# Nanobody design against a pyridoxamine 5'-phosphate oxidase domain protein

The target was a pyridoxamine 5'-phosphate oxidase N-terminal domain-containing protein from Nitrososphaerota.

Target sequence: MVQIKEDIIRLIIKQEHVVLVGSVSADGIPNISPRYVLGILENEKLLFADAFENKTFHNINAWPKVTAAVFDRDTQGGYQLKGDAEGQSDPKLISQAETRLKEFGIYEKPKKVWTLVVKEIFSLEPSAKSRYPFSPYYR

Starting nanobody, numbered sequentially rather than by an antibody scheme: QLQLVESGGGLVQAGGSLRLSCTASGSASLMGWFRQGPGKEREFVAVIDLIFDYAYYVDSVKGRFTISRDNAKNTLYLQMNSLKSEDTAVYYCAAKVLARSRTIYWGKGTRVTVSS

Computed backbone of the complex, before any changes:
Amino acid sequence: MVQIKEDIIRLIIKQEHVVLVGSVSADGIPNISPRYVLGILENEKLLFADAFENKTFHNINAWPKVTAAVFDRDTQGGYQLKGDAEGQSDPKLISQAETRLKEFGIYEKPKKVWTLVVKEIFSLEPSAKSRYPFSPYYR
Amino acid sequence: QLQLVESGGGLVQAGGSLRLSCTASGSASLMGWFRQGPGKEREFVAVIDLIFDYAYYVDSVKGRFTISRDNAKNTLYLQMNSLKSEDTAVYYCAAKVLARSRTIYWGKGTRVTVSS
Repeated sequence: MVQIKEDIIRLIIKQEHVVLVGSVSADGIPNISPRYVLGILENEKLLFADAFENKTFHNINAWPKVTAAVFDRDTQGGYQLKGDAEGQSDPKLISQAETRLKEFGIYEKPKKVWTLVVKEIFSLEPSAKSRYPFSPYYR
Repeated sequence: QLQLVESGGGLVQAGGSLRLSCTASGSASLMGWFRQGPGKEREFVAVIDLIFDYAYYVDSVKGRFTISRDNAKNTLYLQMNSLKSEDTAVYYCAAKVLARSRTIYWGKGTRVTVSS
């Protein structure tokens, strides 16, 4: 069982609850799109919602392997959280997700509320040697 | 303009307990506690997501401190047990009205001193 530590939670909050979500189509084609983290449940799960049947929606229905990445330009570090997408049908959780969406200015009812169940966490913090390639232009 | 008023600080012996309170003038999406020890930077202690009711703690206080709330009184609590000298600090209540806002509202702080 992988725990999402408080430093990751605070980084997500610092990034205004936006992460990049990676998914893969049945054909093996990757997709990356931003998502709001609506909540962090049981220190194990990131909560998301989709209002439309977009590429992420279709990809996770076909193949539930997902990653979420959050990066802090100030520290040049971040995290990648990998795991499985699980659909959520609990009316209380869906209502809480809708409340958070409205707080974010999103009033469309979600077609899918789902969690990334975290299985692995990777630090993206560069080593001292690798910081040289990490310039504003990726020299 | 959210106002936050802390209370409950004081002098306590190591191993003892204190309960801090923070009363807010309005609703918030996130509320929590930070602390600043002598000669140190302000550091994170705990936060609660008031929509989902999940709390998150810095490792050094996990299992000893518990964050809770009383919605009727619009009040956040920090129950501090098994206090150590390194817990000596001014404790600040903090809140975000909207989770995505960059604005953090702060209380004036309440002093906690843990004596050996």

All structures and binding effects described here were computed, not measured.

## Trial 1: R100W

In the binder's CDR3 loop, Arg100 formed a salt bridge and a backbone hydrogen bond with target Glu16 and lay against His17, Tyr36 and Phe104. With R100W, predicted binding was reduced, and the change was dropped. Tryptophan touched target His17, Glu103 and Phe104 but lost Glu16, suggesting that aromatic packing could not replace the charge pair.

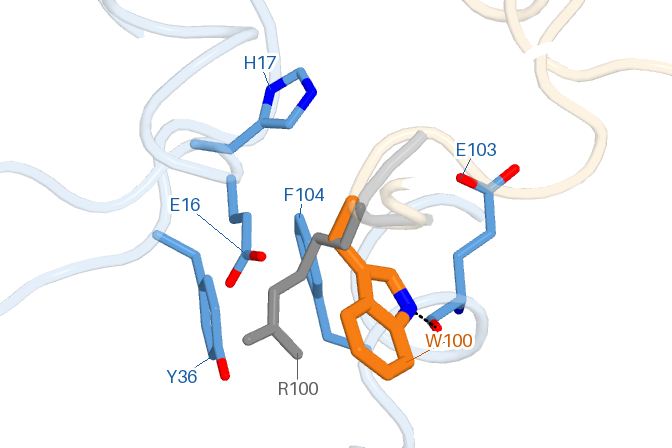
R100W, with the old side chain gray, the new one orange, and target Glu16, His17, Tyr36, Glu103 and Phe104 blue. The close-ups each come from a single predicted structure, whose polar contacts are dashed; the text goes by what most predictions agree on, which may be fewer bonds.

## Trial 2: F52N and Y54M

F52N and Y54M replaced two aromatic residues in CDR2. Binder Phe52 sat in a pocket formed by target Leu38, Gly39, Leu41, Leu47, Leu93, Gln96 and Arg100, while binder Tyr54 touched target Leu41 and Glu42. The pair was computed to be strongly unfavorable and was discarded. No reliable binding pose emerged. Removing the ring from a leucine-rich pocket was a plausible cause, though this trial did not separate the changes.

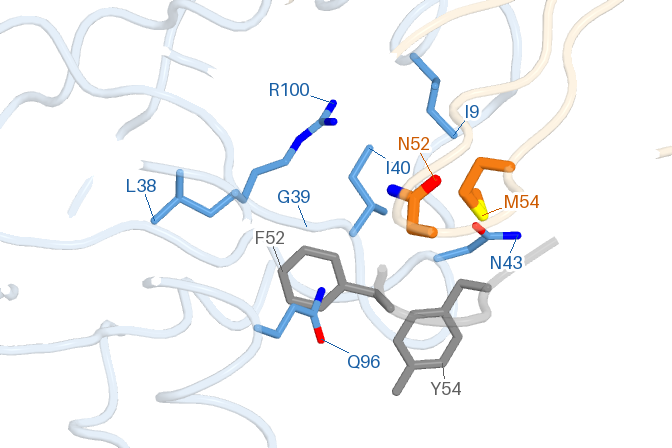
F52N and Y54M, with target residues including Leu38, Gly39, Ile40 and Gln96.

## Trial 3: Y54N

Y54N put a small amide in place of the binder ring resting on target Leu41 and Glu42. Predicted binding was improved, making this the best design so far. Asn54 hydrogen-bonded to the backbone of target Ile40, so a short polar side chain may have suited this exposed strand. Elsewhere, binder Ala99 gained contact with target Arg100, and binder Arg100 traded its hydrogen bond to the target's Glu16 backbone for one to Tyr36.

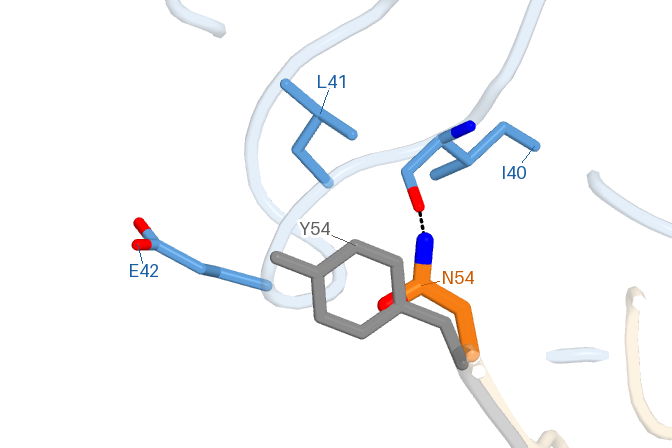
Y54N beside target Ile40, Leu41 and Glu42.

## Trial 4: S29E

Binder Ser29, in CDR1, hydrogen-bonded to Arg100 and Glu103 on a target helix. S29E greatly reduced predicted binding and was not kept. The new carboxylate lay against target Glu103, making charge repulsion the likely cause. Binder Asn54 also lost its bond to target Ile40, and binder Ala99 lost its hold on target Arg100 and Glu103.

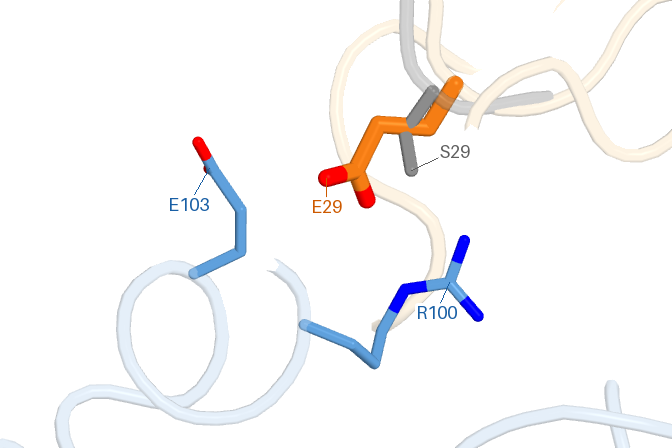
S29E with target Arg100 and Glu103.

## Trial 5: Y56M

Y56M replaced a tyrosine at the end of CDR2 that touched target Ile9, Ile40 and Asn43 and hydrogen-bonded to the Ile40 backbone. The change was computed to be favorable and was carried forward with Y54N.

Met56 lay against target Lys5, Glu6, Ile9 and Asn43. Binder Asn54 now rested on target Ile40 and bonded instead to the backbones of Glu42 and Asn43, while binder Ser29 lost its bond to target Arg100. The flexible methionine may have let its neighbor settle against the target loop.

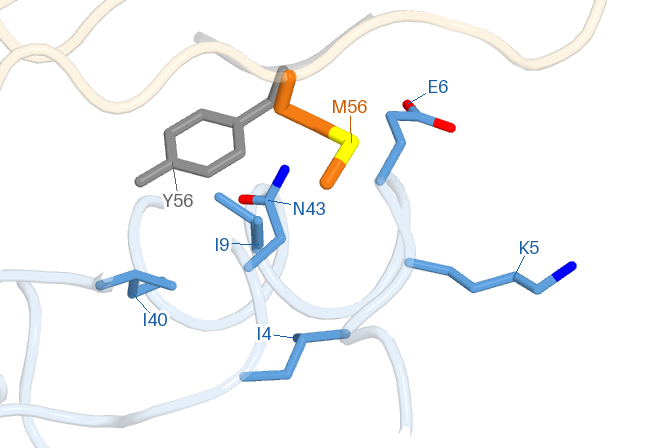
Y56M among target Ile4, Lys5, Glu6, Ile9, Ile40 and Asn43.

## Trial 6: V97I

V97I enlarged a CDR3 residue that only grazed target Glu103. Predicted binding was essentially unchanged, so valine stayed. Isoleucine made the same marginal contact, and its extra carbon probably had little to engage. Binder Arg100 lost a hydrogen bond to the target's Glu16 backbone without evident cost.

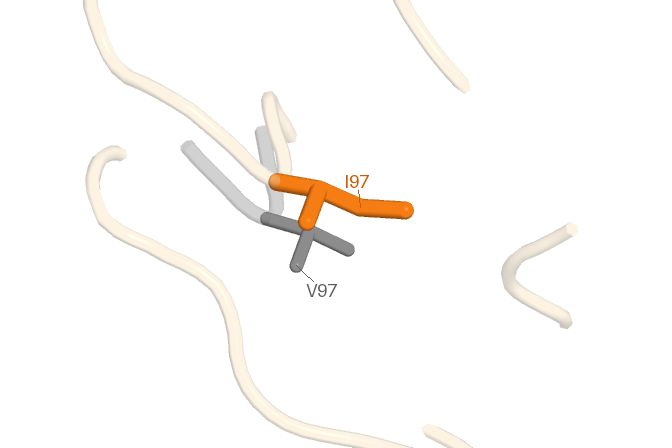
V97I, with no target residue near enough to be drawn.

## Trial 7: F52W

F52W placed a larger ring where binder Phe52 met target Leu38, Leu41, Leu47 and Leu93. It was computed to be highly unfavorable, and phenylalanine was retained. The variant could not be placed on the target with confidence. Because tryptophan is also aromatic and largely nonpolar, its size or shape was the likely difficulty.

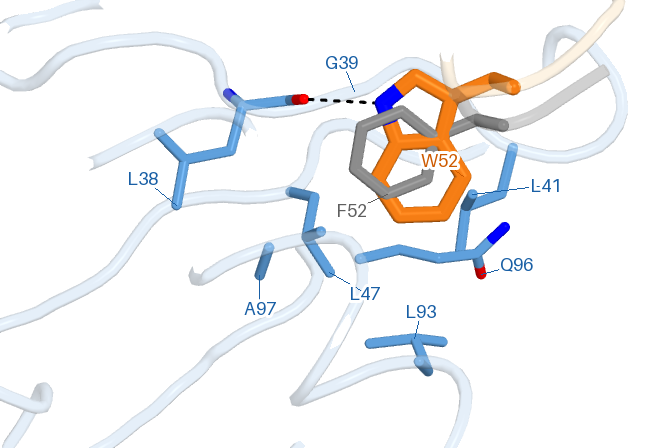
F52W with target residues including Leu38, Leu41, Leu47, Leu93 and Ala97.

## Trial 8: S29H and L98F

S29H and L98F enlarged two binder residues facing target Glu103, which Ser29 met through a hydrogen bond and Leu98, in CDR3, through packing. Together they reduced predicted binding, and neither was kept.

His29 bonded to target His17 and Glu103 and touched Arg100, whereas binder Phe98 found no lasting contact. Binder Arg100 gained a bond to the target's Phe104 backbone, but binder Ala99 lost its backbone bonds to target His17 and Glu103. Either larger residue could have disturbed CDR3.

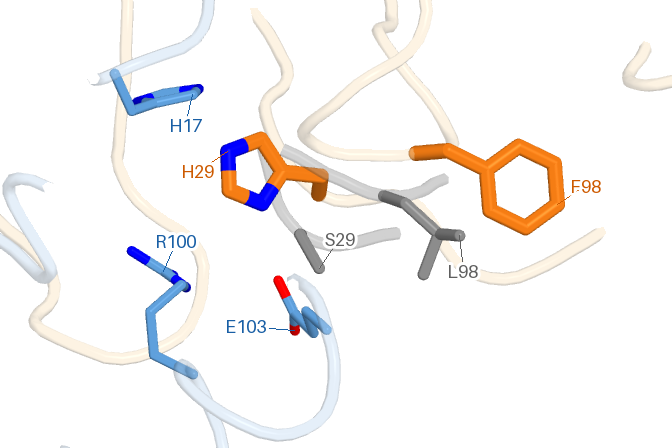
S29H and L98F near target His17, Arg100 and Glu103.

## Trial 9: L98G and I104D

L98G removed the binder side chain lying on target Glu103, and I104D put an acid at a CDR3 position with no stable target contact. Predicted binding was improved, and both changes joined the best design so far.

Gly98 only brushed target Glu103, and binder Asp104 still had no steady partner on the target. Binder Lys96 gained contact with target Ile13, while binder Ala99 lost its backbone bond to target His17. The loop may have adopted a more suitable shape, but the contacts did not clearly explain the gain, and neither change could be credited alone.

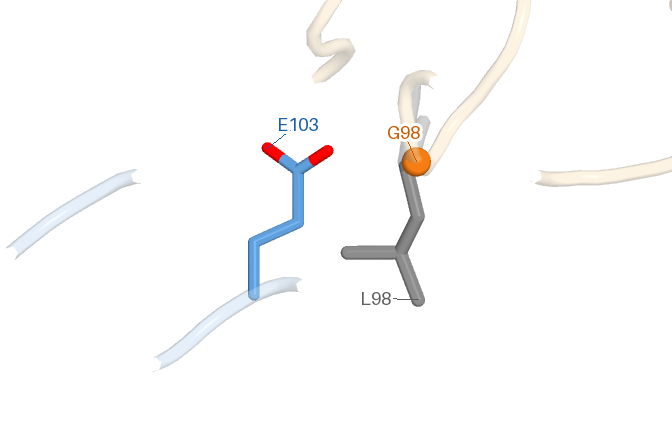
L98G beside target Glu103.

## Trial 10: F52S and A99H

F52S shortened the binder's pocket residue. A99H enlarged a CDR3 alanine that touched target His17, Arg100 and Phe104 and bonded through its backbone to Glu103. The combination was computed to be very unfavorable and was set aside. With no dependable pose, new contacts could not be assigned. An emptied pocket and crowding around binder position 99 were both possible causes.

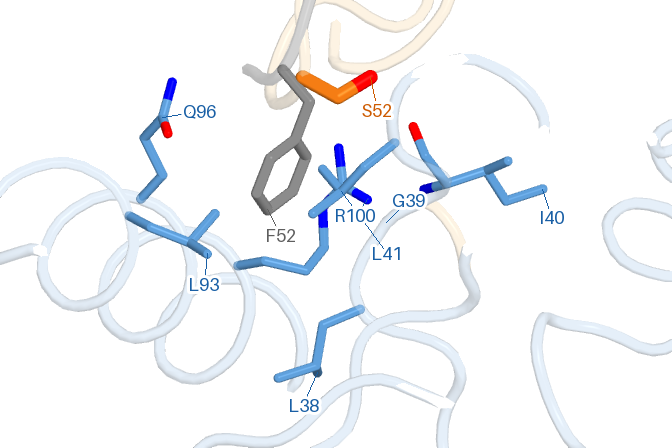
F52S laid onto the earlier design's pose, with target residues including Leu38, Leu41, Leu93 and Gln96.

## Trial 11: N54Y and G98S

N54Y restored tyrosine where binder Asn54 touched target Ile40 and hydrogen-bonded to Glu42 and Asn43. G98S added a side chain where binder Gly98 skimmed target Glu103. Predicted binding was sharply reduced, and the pair was rejected.

Ser98 gained a hydrogen bond to target Glu103. Binder Tyr54 kept only the contact with target Ile40, and binder Ala55 lost its backbone bond to target Asn43. Loss of this polar network fitted the preference for asparagine in trial 3, although replacing the glycine may also have mattered.

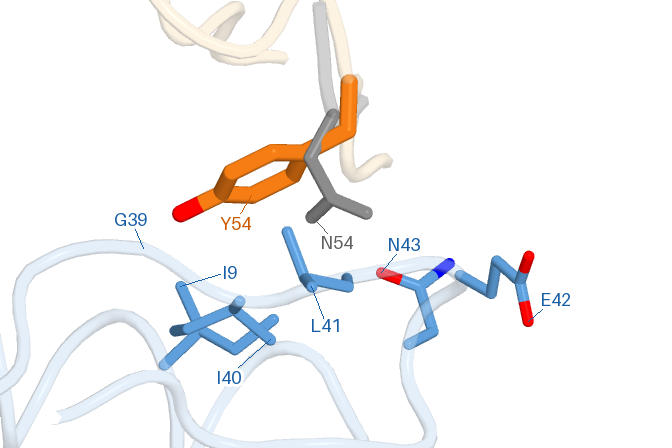
N54Y with target residues including Ile40, Leu41, Glu42 and Asn43.

## Trial 12: F52L and M56Y

F52L made the binder's pocket residue aliphatic, and M56Y restored tyrosine where methionine touched target Lys5, Glu6, Ile9 and Asn43. This pairing was computed to be strongly unfavorable, leaving the best design so far as it was.

Leu52 reached only target Gly39, Leu47 and Gln96. Binder Tyr56 regained its bond to the target's Ile40 backbone, but binder Asn54 lost its packing there and its bonds to the target's Glu42 and Asn43 backbones. An underfilled pocket and a weakened network probably outweighed gains such as a salt bridge between binder Asp59 and target Lys5.

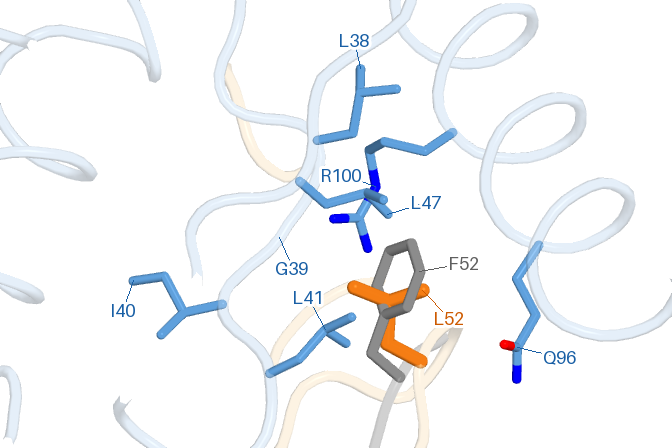
F52L with target residues including Leu38, Gly39, Leu47 and Gln96.

## Trial 13: F52S and A55S

F52S and A55S put serines in place of the binder's pocket ring and a nearby alanine whose backbone bonded to target Asn43. Predicted binding was greatly reduced, and both changes were dropped. The pose was again uncertain. The F52S change shared with trial 10 pointed to the lost ring, while the effect of A55S alone remained unknown.

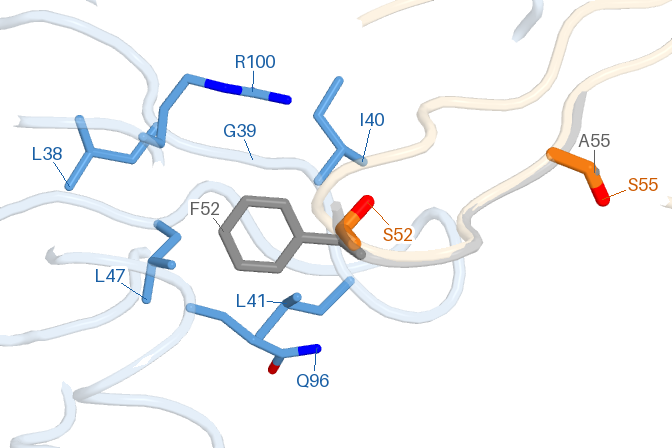
F52S and A55S laid onto the earlier design's pose, near target Leu38, Ile40, Leu41 and Leu47.

## Trial 14: A99S

A99S added a hydroxyl to the binder alanine nestled against target His17, Arg100 and Phe104. The change was computed to be unfavorable, so alanine remained. Ser99 bonded through its backbone to target His17 and Glu103 and through its side chain to Glu103, but no longer touched target Arg100 or Phe104. Binder Arg100 gained contact with target His17. The added hydrogen bonds apparently did not repay the lost packing and the cost of taking a hydroxyl out of water.

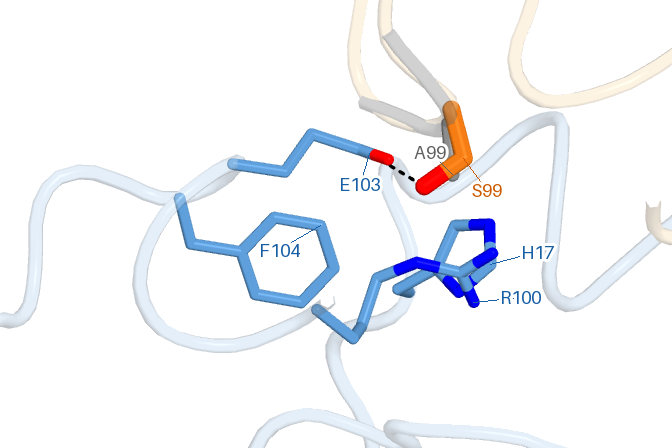
A99S among target His17, Arg100, Glu103 and Phe104.

## Trial 15: F52I

F52I exchanged the binder's flat ring among the target leucines for a branched, nonpolar side chain. Predicted binding was much reduced, and the change was not adopted. Ile52 touched only target Gly39 and Gln96, with a backbone bond to the latter. The pose shifted, costing binder Phe44, Ile51 and Asn54 contacts with target Arg10, Gln96 and Asn43, respectively. Hydrophobicity alone seemed insufficient without phenylalanine's reach and shape.

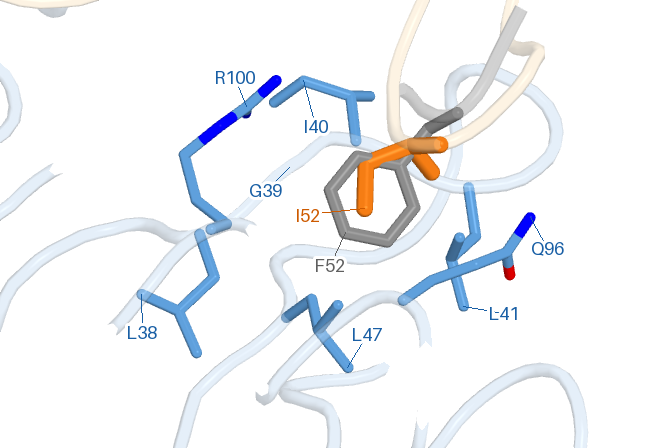
F52I with target residues including Gly39, Leu41, Leu47 and Gln96.

## Trial 16: D49T and N54D

D49T removed the CDR2 acid that formed a salt bridge with target Arg100. N54D introduced an acid where binder Asn54 bonded to target Glu42 and Asn43. Computed to be highly unfavorable, the pair was discarded. No trustworthy pose was found. The lost salt bridge could have been responsible, as could aspartate's inability to donate side-chain hydrogen bonds or its charge near target Glu42.

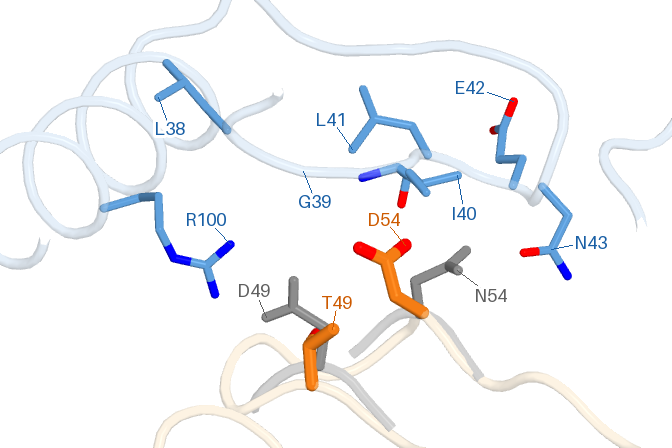
D49T and N54D laid onto the earlier design's pose, with target residues including Ile40, Glu42, Asn43 and Arg100.

## Trial 17: A99G

A99G removed the methyl group from binder Ala99, which lay against target His17, Arg100 and Phe104. A large reduction in predicted binding followed, and alanine was kept. Gly99 made only glancing contact with target Glu103 and Phe104. Binder Arg100 gained a bond to the target's Phe104 backbone, but binder Asn54 lost its packing on target Ile40 and its bonds to the Glu42 and Asn43 backbones. The methyl may have helped seat the whole binder, through packing or by restraining CDR3.

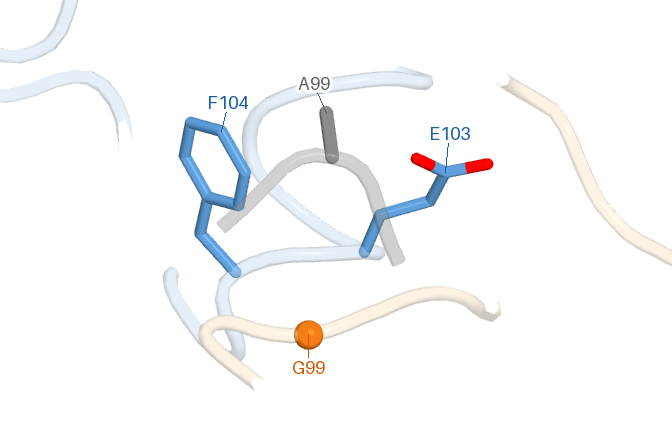
A99G, with the old binder laid onto the new pose, beside target Glu103 and Phe104.

## Trial 18: F52N

F52N, this time alone, put a small polar amide in place of the binder ring in the leucine-lined pocket. It was computed to be strongly unfavorable and was not retained. The variant had no well-defined pose. This change was thus sufficient for an outcome like that of trial 2, probably because asparagine neither filled the pocket nor suited its nonpolar walls.

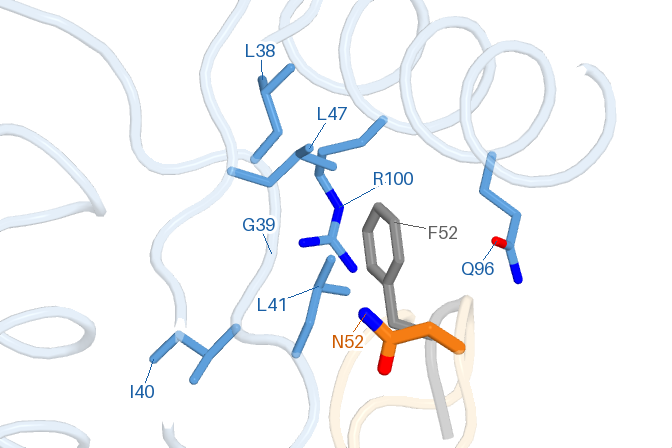
F52N laid onto the earlier design's pose, with target residues including Leu38, Leu41, Leu47 and Gln96.

## The resulting design

The best design overall came from trial 9 and carried Y54N, Y56M, L98G and I104D. Its predicted binding was greatly improved over the start, and its interface was modelled with confidence.

Final sequence: QLQLVESGGGLVQAGGSLRLSCTASGSASLMGWFRQGPGKEREFVAVIDLIFDNAMYVDSVKGRFTISRDNAKNTLYLQMNSLKSEDTAVYYCAAKVGARSRTDYWGKGTRVTVSS

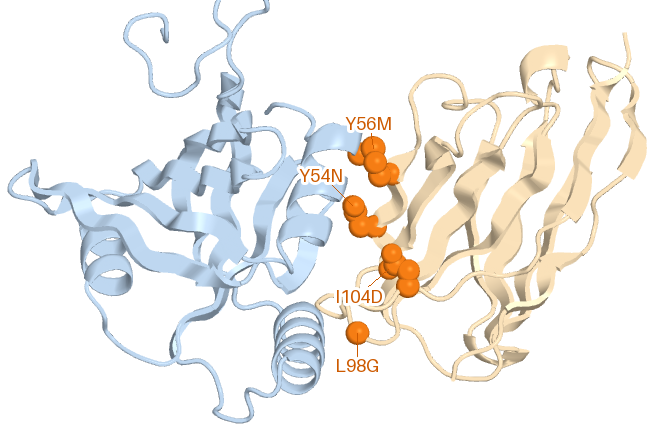
The whole final complex, with the target pale blue, the binder pale orange and the side chains that differ from the start as orange spheres.

## What the predictions favored

The clearest preference was for phenylalanine at binder position 52, in the pocket lined by target Leu38, Leu41, Leu47 and Leu93. Tryptophan, isoleucine and asparagine each greatly reduced predicted binding, as did pairs containing leucine or serine there. Nearby, the predictions favored asparagine at binder position 54, bonding to target Glu42 and Asn43, and methionine at 56, against target Ile9. Both were preferred to tyrosine.

In CDR3, alanine at 99 was favored over serine and glycine, apparently as a small nonpolar contact for target Arg100 and Phe104. Binder Gly98 and Asp104 were supported only as a pair.

The favored design also kept complementary charges, with binder Arg100 and Arg102 meeting target Glu16 and binder Asp49 meeting target Arg100. Of these, only binder Arg100 was changed alone. Small, neutral serine remained the preferred residue tried at binder position 29.

The predictions argued against placing an acid beside target Glu103, trading a salt bridge for aromatic bulk, or giving up close nonpolar packing for extra hydrogen bonds.